# Mutating an antibody Fv against an Fe-S metabolism associated domain protein

The target is an Fe-S metabolism associated domain protein from Micavibrio aeruginosavorus. Its site combines a hydrophobic patch on helices with a rim of charged side chains and polar loops.

Target sequence: MSETTLDDLIGSFSLFDDWEDKYRYIIDLGRRVPVMDPALKVDEHFVKGCTSKVWMIAGWRDGRFHFEADSDAQIIRGLIYILMLAYEGKDRAGVESVDIQQIFSDLELDQHLSPNRRNGFFAMVEKIMALARLGDA

Starting Fv: VH: QVQLQQSAAELARPGASVKMSCKASGYSFEIYDMHWIKQRPGQGLEWIGYIWSYYDDTEYNQKFRDKTTLTADKSSSTAYMQLSSLTSEDSAVYYCARLDPLSEDIDYWGQGTLVTVSA VL: QAVVTQESALTTSPGETVTLTCRSSTGAVGTGYDANWVQEKPDHLFTGLIGGTSNRLPGVPARFSGSLIGDKAALTITGAQTEDEAIYFCALTEDDRVVFGGGTKLTVL

Computed backbone of the complex, before any changes:
Amino acid sequence: MSETTLDDLIGSFSLFDDWEDKYRYIIDLGRRVPVMDPALKVDEHFVKGCTSKVWMIAGWRDGRFHFEADSDAQIIRGLIYILMLAYEGKDRAGVESVDIQQIFSDLELDQHLSPNRRNGFFAMVEKIMALARLGDA
Amino acid sequence: QVQLQQSAAELARPGASVKMSCKASGYSFEIYDMHWIKQRPGQGLEWIGYIWSYYDDTEYNQKFRDKTTLTADKSSSTAYMQLSSLTSEDSAVYYCARLDPLSEDIDYWGQGTLVTVSA
Amino acid sequence: QAVVTQESALTTSPGETVTLTCRSSTGAVGTGYDANWVQEKPDHLFTGLIGGTSNRLPGVPARFSGSLIGDKAALTITGAQTEDEAIYFCALTEDDRVVFGGGTKLTVL
């Protein structure tokens, strides 16, 4: 049975005693990211500021935020899943209230990501927020 | 204690192939990259490529793409590199090194495998 | 393909502070690349010193530090010791791809 909420993920993460088990949990999350339709993997959907290729599209449906993302790097797909749990399906107030810095710290990513991977993670966050500001569709 | 133990030196003829090994211990082999690096005598280091066995991912430096094959056996925590169609330019010491995919730190190195190609 | 440039050789004395640098031909360290520093001692003994440009790896003496100086990575040895005589390689990483510099031979007299 798969984890389905961010709180469940953080709770499960906190039960591991060492970083290797936490790390394995994060990289396994990448298996849960749906493969994006290849027709959508085009340059206009690139997330700028990532060294890996990351595609992202998003919009609003019935007052709820929806986005899809994919990457050619498996470790990045794990990070994408974390962002999906944080932002997918939220209303505008919910999207604006996500404390991504706290989530990043709770998952110990601030201690373990290279500078480039950290920059890429927050470039994805900026893209999410920019797409959310374009308004309800 | 992390250790990377590489196989013994190889002496080969031009046109042959060699396969060397890098046995890892002291950590979970599959969650880290294993990188391979070439050093010719008195020269710098050349990156060959890596294997990340958790997802069966490989990547090669284009210079070595047709020269090398990287494989791994998770059950024995061992990475392998095969060099094919050997020439004198392949005479070098070859190292394995561990890289963390999240931090991109290169922290532990094997002792090297000397390959000598002699006509 | 990036070319990673390091000083070919530097000389220092025991107790002195010495700084080695590393730059890429195609991008700034810190915005396009992360830097690792690796020490090579006689008999092909390689030891990782610094990762993530400034993070000292476990077991590495505190006299070794990594930093940015402009768009270059820097390795500083504060209070050099005779056993620090070695070749120091910069390795620039981008999405698990690695490019090594030519190495700096440090002589400690």
């Amino acid at each position: 049975m798969s984890e389905t909420t961010l709180d469940d993920l953080i709770g499960s993460f906190s039960l591991f005693d060492d970083w290797e088990d936490k790390y394995r949990y994060i990289i396994d999350l990448g298996r849960r990211v749906p493969v994006m339709d290849p027709a959508l993997k085009v340059d206009e959907h690139f997330v700028k500021g990532c060294t890996s290729k990351v595609w992202m599209i998003a919009g609003w449906r019935d007052g709820r935020f929806h986005f899809e993302a994919d990457s050619d790097a498996q470790i990045i797909r794990g990070l994408i899943y974390i962002l999906m749990l944080a932002y997918e399906g939220k209303d505008r107030a919910g999207v604006e209230s996500v404390d991504i810095q706290q989530i990043f710290s709770d998952l110990e990513l601030d201690q373990h990501l290279s500078p480039n991977r950290r920059n890429g993670f927050f470039a994805m966050v900026e893209k999410i927020m920019a797409l959310a500001r374009l308004g309800d569709a | 204690q992390v250790q990377l133990q590489q196989s013994a030196a190889e002496l080969a003829r031009p046109g042959a192939s060699v396969k060397m090994s890098c046995k890892a211990s002291g950590y979970s082999f599959e969650i880290y990259d294993m990188h391979w690096i070439k050093q010719r005598p008195g020269q710098g280091l050349e990156w060959i490529g890596y294997i990340w066995s958790y997802y069966d991912d490989t990547e090669y430096n284009q210079k070595f793409r047709d020269k090398t094959t990287l494989t791994a056996d998770k059950s024995s925590s061992t990475a392998y590199m095969q060099l094919s169609s050997l020439t004198s330019e392949d005479s070098a010491v070859y190292y394995c090194a561990r890289l963390d995919p999240l931090s991109e730190d290169i922290d532990y190195w094997g002792q090297g495998t000397l390959v000598t190609v002699s006509a | 393909q990036a070319v990673v440039t390091q000083e070919s050789a530097l000389t220092t004395s025991p107790g002195e502070t010495v700084t080695l640098t590393c730059r890429s031909s195609t991008g700034a360290v810190g915005t396009g690349y992360d830097a690792n520093w690796v020490q090579e001692k006689p008999d092909h003994l390689f030891t990782g010193l610094i990762g993530g440009t400034s993070n000292r790896l476990p077991g590495v003496p505190a006299r070794f530090s990594g930093s940015l100086i402009g768009d270059k990575a820097a390795l500083t040895i504060t209070g050099a010791q005779t056993e620090d005589e070695a070749i120091y390689f910069c390795a620039l990483t981008e999405d698990d791809r690695v490019v090594f510099g030519g190495g700096t031979k440090l002589t400690v007299l």

All structures and binding effects described here are computed by a structure prediction model, not measured at the bench. Binder residues carry H: (heavy) or L: (light), target residues have no prefix, and numbering is sequential along each chain. Each variant is compared with the parent sequence, the best design so far.

## Variant 1: L:T53N

L:T53, in CDR-L2, has no steady target contact. Asparagine gives a predicted gain and enters the parent sequence. It only grazes P115, so the benefit may be indirect: L:D34 adds a hydrogen bond to N116, and H:E104 settles against R117.

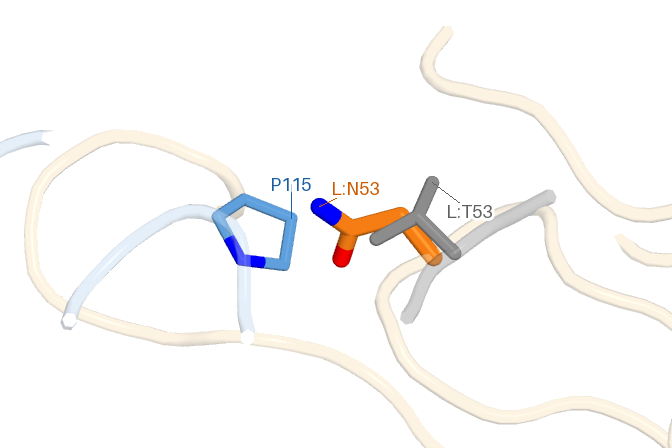
L:T53N beside P115, with the old side chain gray, the new one orange and target residues blue. Throughout, dashed lines are the polar contacts of just the one model drawn; the discussion ignores those that don't recur across predictions.

## Variant 2: H:P101L, H:L102I, L:D95E

In CDR-H3, the H:P101 backbone bonds to R117, and H:L102 nestles among W19, Y23, I75 and L113. L:D95, in CDR-L3, engages S52 and R117. The variant comes out behind in the prediction. Each new residue adds contacts, but H:Y54 and H:Y55 lose hydrogen bonds, suggesting that the reshaped loops displace CDR-H2.

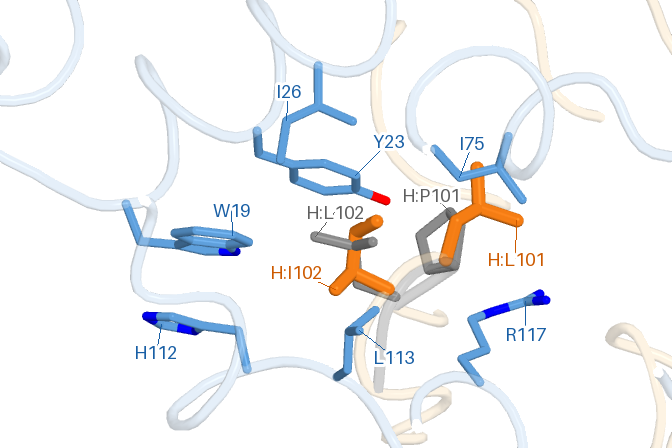
H:P101L and H:L102I among W19, Y23, I75 and L113.

## Variant 3: H:I31V

H:I31, in CDR-H1, lies across E20, Y23, R24 and I27. Shortening it brings a predicted loss. Valine reaches only Y23 and R24 and loses a backbone bond to Y23, so the missing methyl group probably helps span this helix.

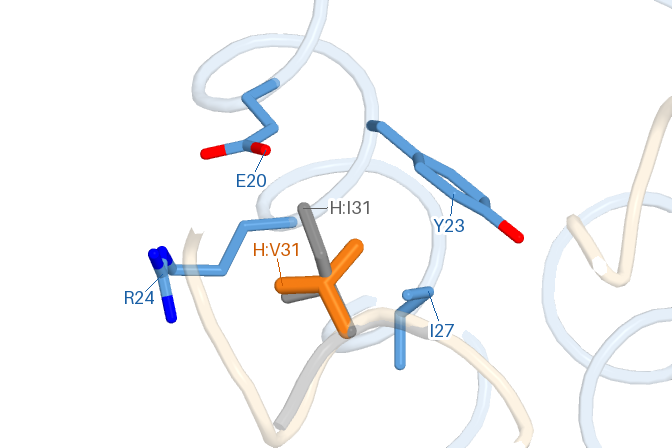
H:I31V against E20, Y23, R24 and I27.

## Variant 4: H:I31V, H:D100E, L:G52L

The same valine now accompanies mutations at H:D100, which bonds to Y23, and L:G52, which grazes P115. Predicted binding is about level. H:E100 bonds to W19 and L:L52 rests on H112 and S114, perhaps offsetting the valine's cost.

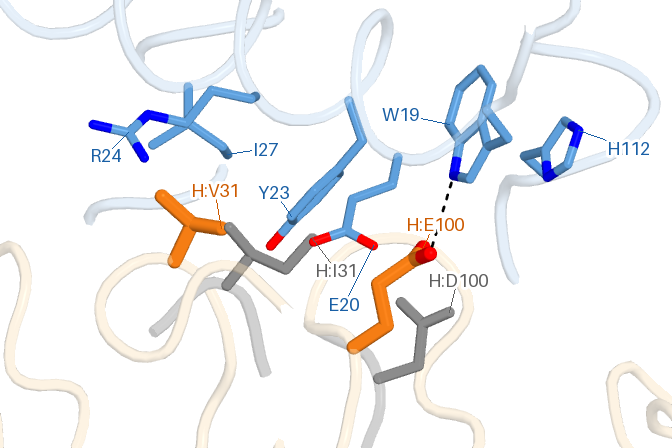
H:I31V and H:D100E near W19, Y23 and R24.

## Variant 5: H:L102M

Methionine replaces the leucine lodged among W19, Y23, I75 and L113. The prediction hardly moves. The flexible side chain trades I75 for I26 and H112 while its backbone still bonds to S114, apparently an even exchange.

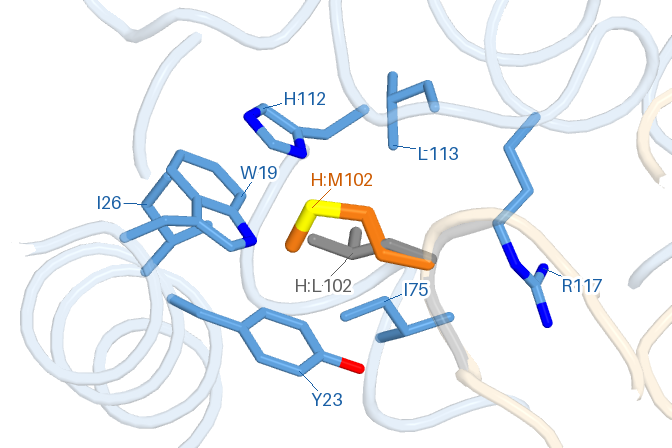
H:L102M among W19, Y23, I26 and I75.

## Variant 6: H:Y27W, L:G30Y, L:T93R

H:Y27 brushes E20, while L:G30 and L:T93 brush N116. Enlarging them causes a large predicted loss. The aromatics gain no steady contact, L:R93 sits near R117, and CDR-L1 loses bonds to S114 and N116. Repulsion between the arginines is plausible, though not isolated.

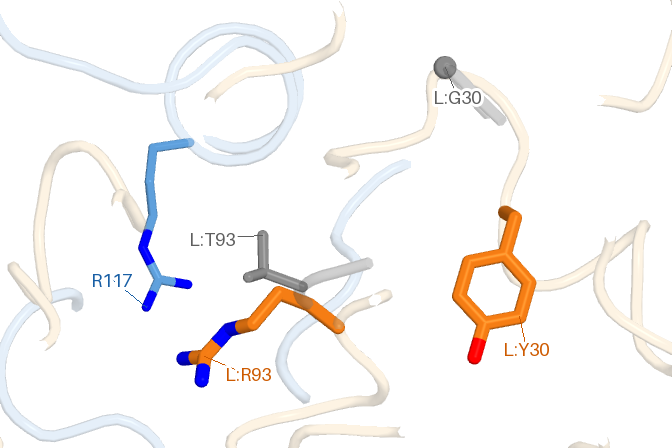
L:T93R and L:G30Y with R117.

## Variant 7: H:E104K, L:Y33D, L:E94Q

H:E104 bonds to S114 and forms a salt bridge with R117, L:Y33 skims N116, and L:E94 rests on T51. This combination underperforms in silico. H:K104 puts positive charge beside R117, a likely penalty, and L:Q94 lets go of T51.

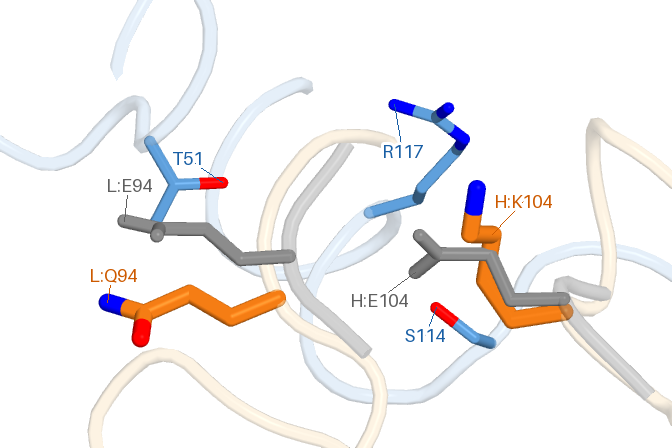
H:E104K and L:E94Q near T51, S114 and R117.

## Variant 8: H:L102I, L:D34V, L:T93S

H:L102 occupies the hydrophobic patch, L:D34 in CDR-L1 hydrogen-bonds to S114 and N116, and L:T93 grazes N116. The variant falls far behind in the prediction. H:I102 retains its packing and L:S93 makes no steady contact. The likeliest culprit is L:V34, which touches N116 but has no side-chain oxygens to accept hydrogen bonds.

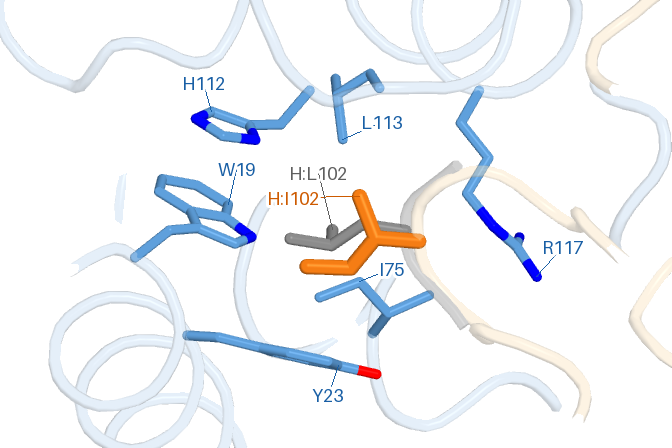
H:L102I among W19, Y23, I75 and L113.

## Variant 9: H:Y55N, H:P101I, H:L102F

H:Y55 contacts I27, R31 and Q74, the H:P101 backbone bonds to R117, and H:L102 sits in the patch. The computed result is roughly a tie. H:I101 reaches I27 and H:F102 adds I26 and I27, possibly compensating for H:N55, which merely brushes Q74.

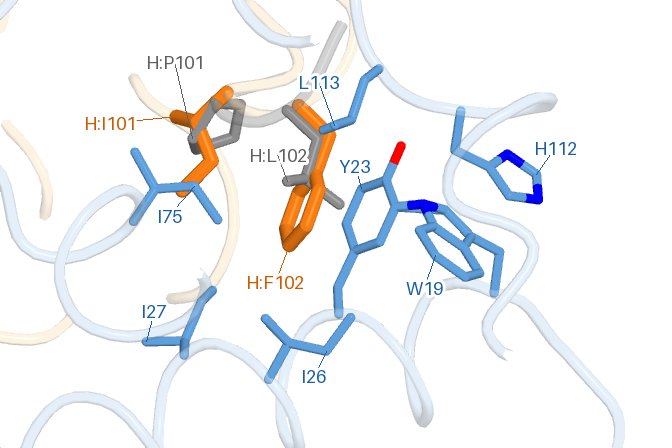
H:L102F and H:P101I near W19, Y23, I26 and I27.

## Variant 10: H:Y32W

H:Y32 leans on Y23. Tryptophan leaves predicted binding essentially unchanged. It has no steady target contact, which suggests that the tyrosine's packing is dispensable.

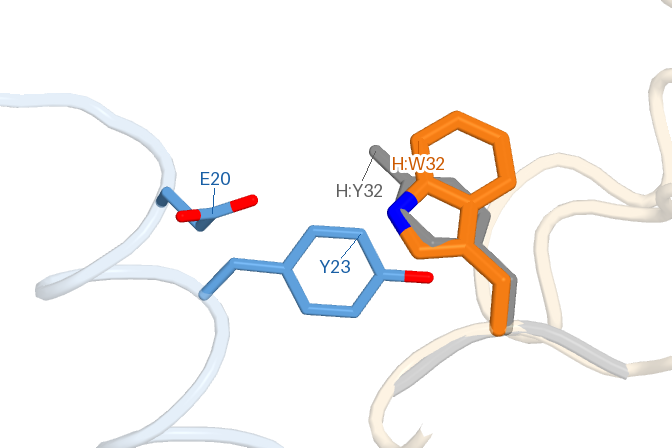
H:Y32W beside E20 and Y23.

## Variant 11: H:E30D, H:P101G, L:E94H

H:E30 pairs with R24, the H:P101 backbone bonds to R117, and L:E94 touches T51. The variant comes out ahead in the prediction and becomes the parent sequence. Those contacts all survive, while H:G101 adds a backbone bond to Y23, H:D100 bonds to W19, and H:L102 reaches I26. Replacing proline frees a backbone NH and may let CDR-H3 seat better, although the other mutations could share the credit.

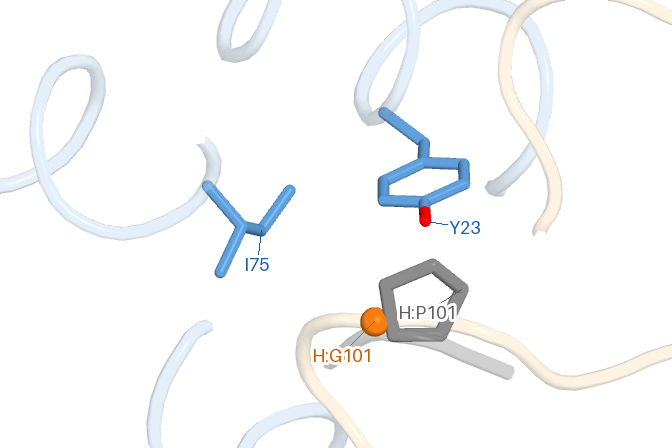
H:P101G near Y23 and I75.

## Variant 12: H:S28T, H:Y54H, H:E104Q

H:S28 bonds to E20, H:Y54 bonds to D28 while covering I27 and R31, and H:E104 bonds to S114. A large predicted loss follows. H:T28 keeps its bonds, but H:H54 swaps D28 for a bond to R31, and H:Q104 only rests against S114. H:L102 also loses W19 and I26, so changes at the rim may loosen the core.

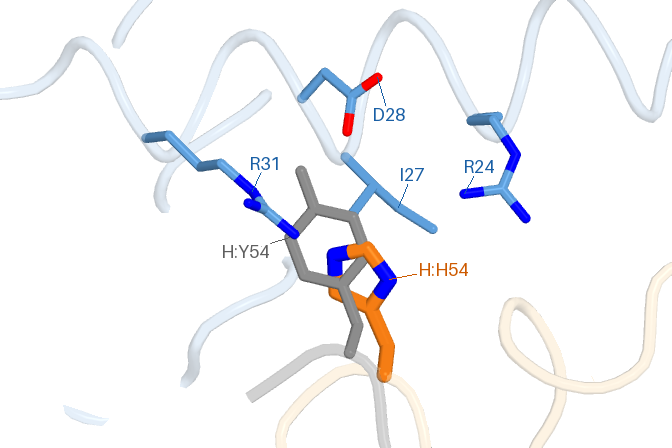
H:Y54H near I27, D28 and R31.

## Variant 13: L:V98A

L:V98, in CDR-L3, makes no lasting target contact. The mutation is neutral in silico, presumably because alanine also stays clear of the interface.

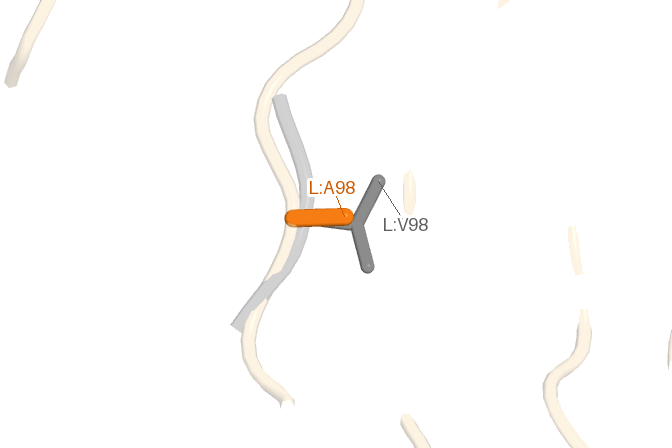
L:V98A, with no target residue close enough to draw.

## Variant 14: H:Y27R, H:D30Y, L:D34L

H:Y27 grazes E20, H:D30 pairs with R24, and L:D34 bonds to N116. The result is a predicted loss. H:R27 forms salt bridges with D18, E20 and D21 but approaches the positive R24. Meanwhile, H:Y30 forfeits its position's salt bridge and L:L34 packs without hydrogen bonding, costs that appear to outweigh the new pairings.

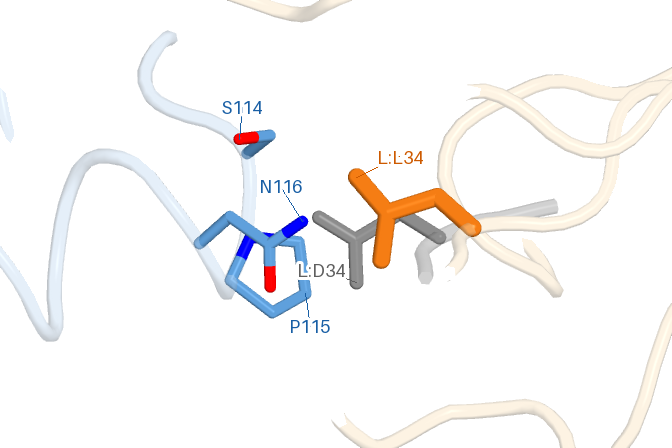
L:D34L beside S114, P115 and N116.

## Variant 15: H:I31Y, H:S103F, L:D95K

H:I31 lies on Y23, R24 and I27, H:S103 bonds backbone to backbone with H112, and L:D95 touches S52 near D72. The variant underperforms badly in silico. The model cannot place it reliably, so contacts offer no explanation, and crowding by the new rings is only a guess.

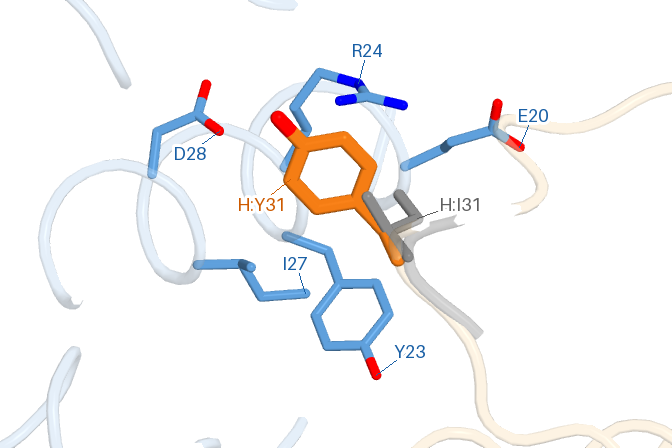
H:I31Y laid onto the parent's pose, near Y23, R24 and I27.

## Variant 16: H:M34I, L:G32V, L:D96S

H:M34 has no steady target contact, the L:G32 backbone bonds to N116, and L:D96 forms a salt bridge with R117. This variant outperforms the parent sequence in silico and replaces it. H:I34 stays out of contact, L:V32 keeps the backbone bond, L:S96 hydrogen-bonds to R117, and L:D95 gains packing against T51. These modest shifts do not clearly explain the gain.

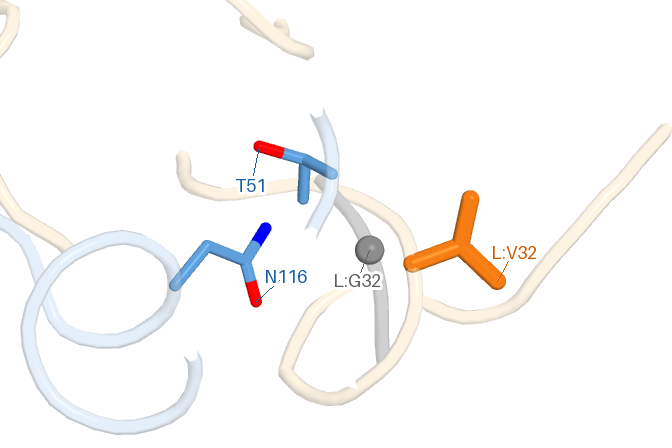
L:G32V near T51 and N116.

## Variant 17: H:S28R, H:D30Q, H:D100I

H:S28 bonds to E20 and R24, H:D30 pairs with R24, and H:D100 bonds to W19 while touching Y23. The predicted loss is large, and no trustworthy placement emerges. Removing an acid and adding a base near R24 may hurt, as may losing the hydrogen-bond partner of W19.

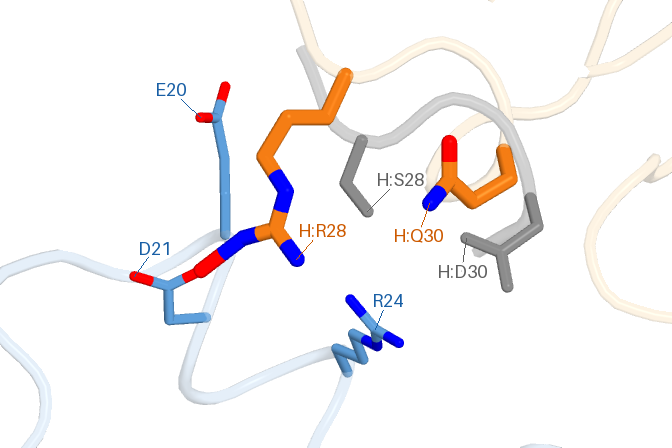
H:S28R and H:D30Q near E20, D21 and R24.

## The resulting design

Variant 16 is the best overall, far ahead of the start in the prediction. It carries H:E30D, H:M34I, H:P101G, L:G32V, L:T53N, L:E94H and L:D96S.

Final Fv: VH: QVQLQQSAAELARPGASVKMSCKASGYSFDIYDIHWIKQRPGQGLEWIGYIWSYYDDTEYNQKFRDKTTLTADKSSSTAYMQLSSLTSEDSAVYYCARLDGLSEDIDYWGQGTLVTVSA VL: QAVVTQESALTTSPGETVTLTCRSSTGAVGTVYDANWVQEKPDHLFTGLIGGNSNRLPGVPARFSGSLIGDKAALTITGAQTEDEAIYFCALTHDSRVVFGGGTKLTVL

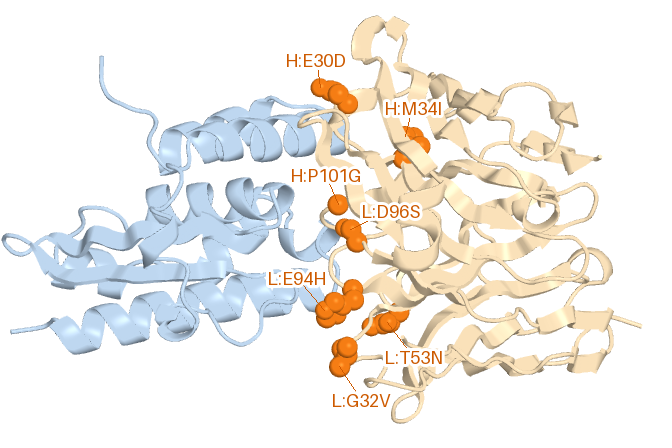
The final complex, with the target pale blue, the binder pale orange and side chains that differ from the start as orange spheres.

## What this target wants from a binder

At the center, the predictions favor a hydrophobic side chain at H:102 against W19, Y23 and L113, with methionine serving about as well as leucine. They prefer isoleucine to valine at H:31, while aromatic H:W52 and H:Y54 cover I27. Glycine at H:101 belongs to a favorable combination.

Around the rim, the favored designs keep polar partners: an acid at H:30 for R24, H:Y54 for D28, an acid at H:100 for W19, H:E104 for S114, and L:D34 for S114 and N116. R117 is met by acidic L:D95 and by L:96, where serine can suffice.

The predictions argue against positive charge near R24 or R117 and against hydrophobic replacements for L:D34. Those warnings come from combined mutations, so each residue's share remains uncertain. Extra contacts alone are a poor guide when they come at the expense of established hydrogen bonds.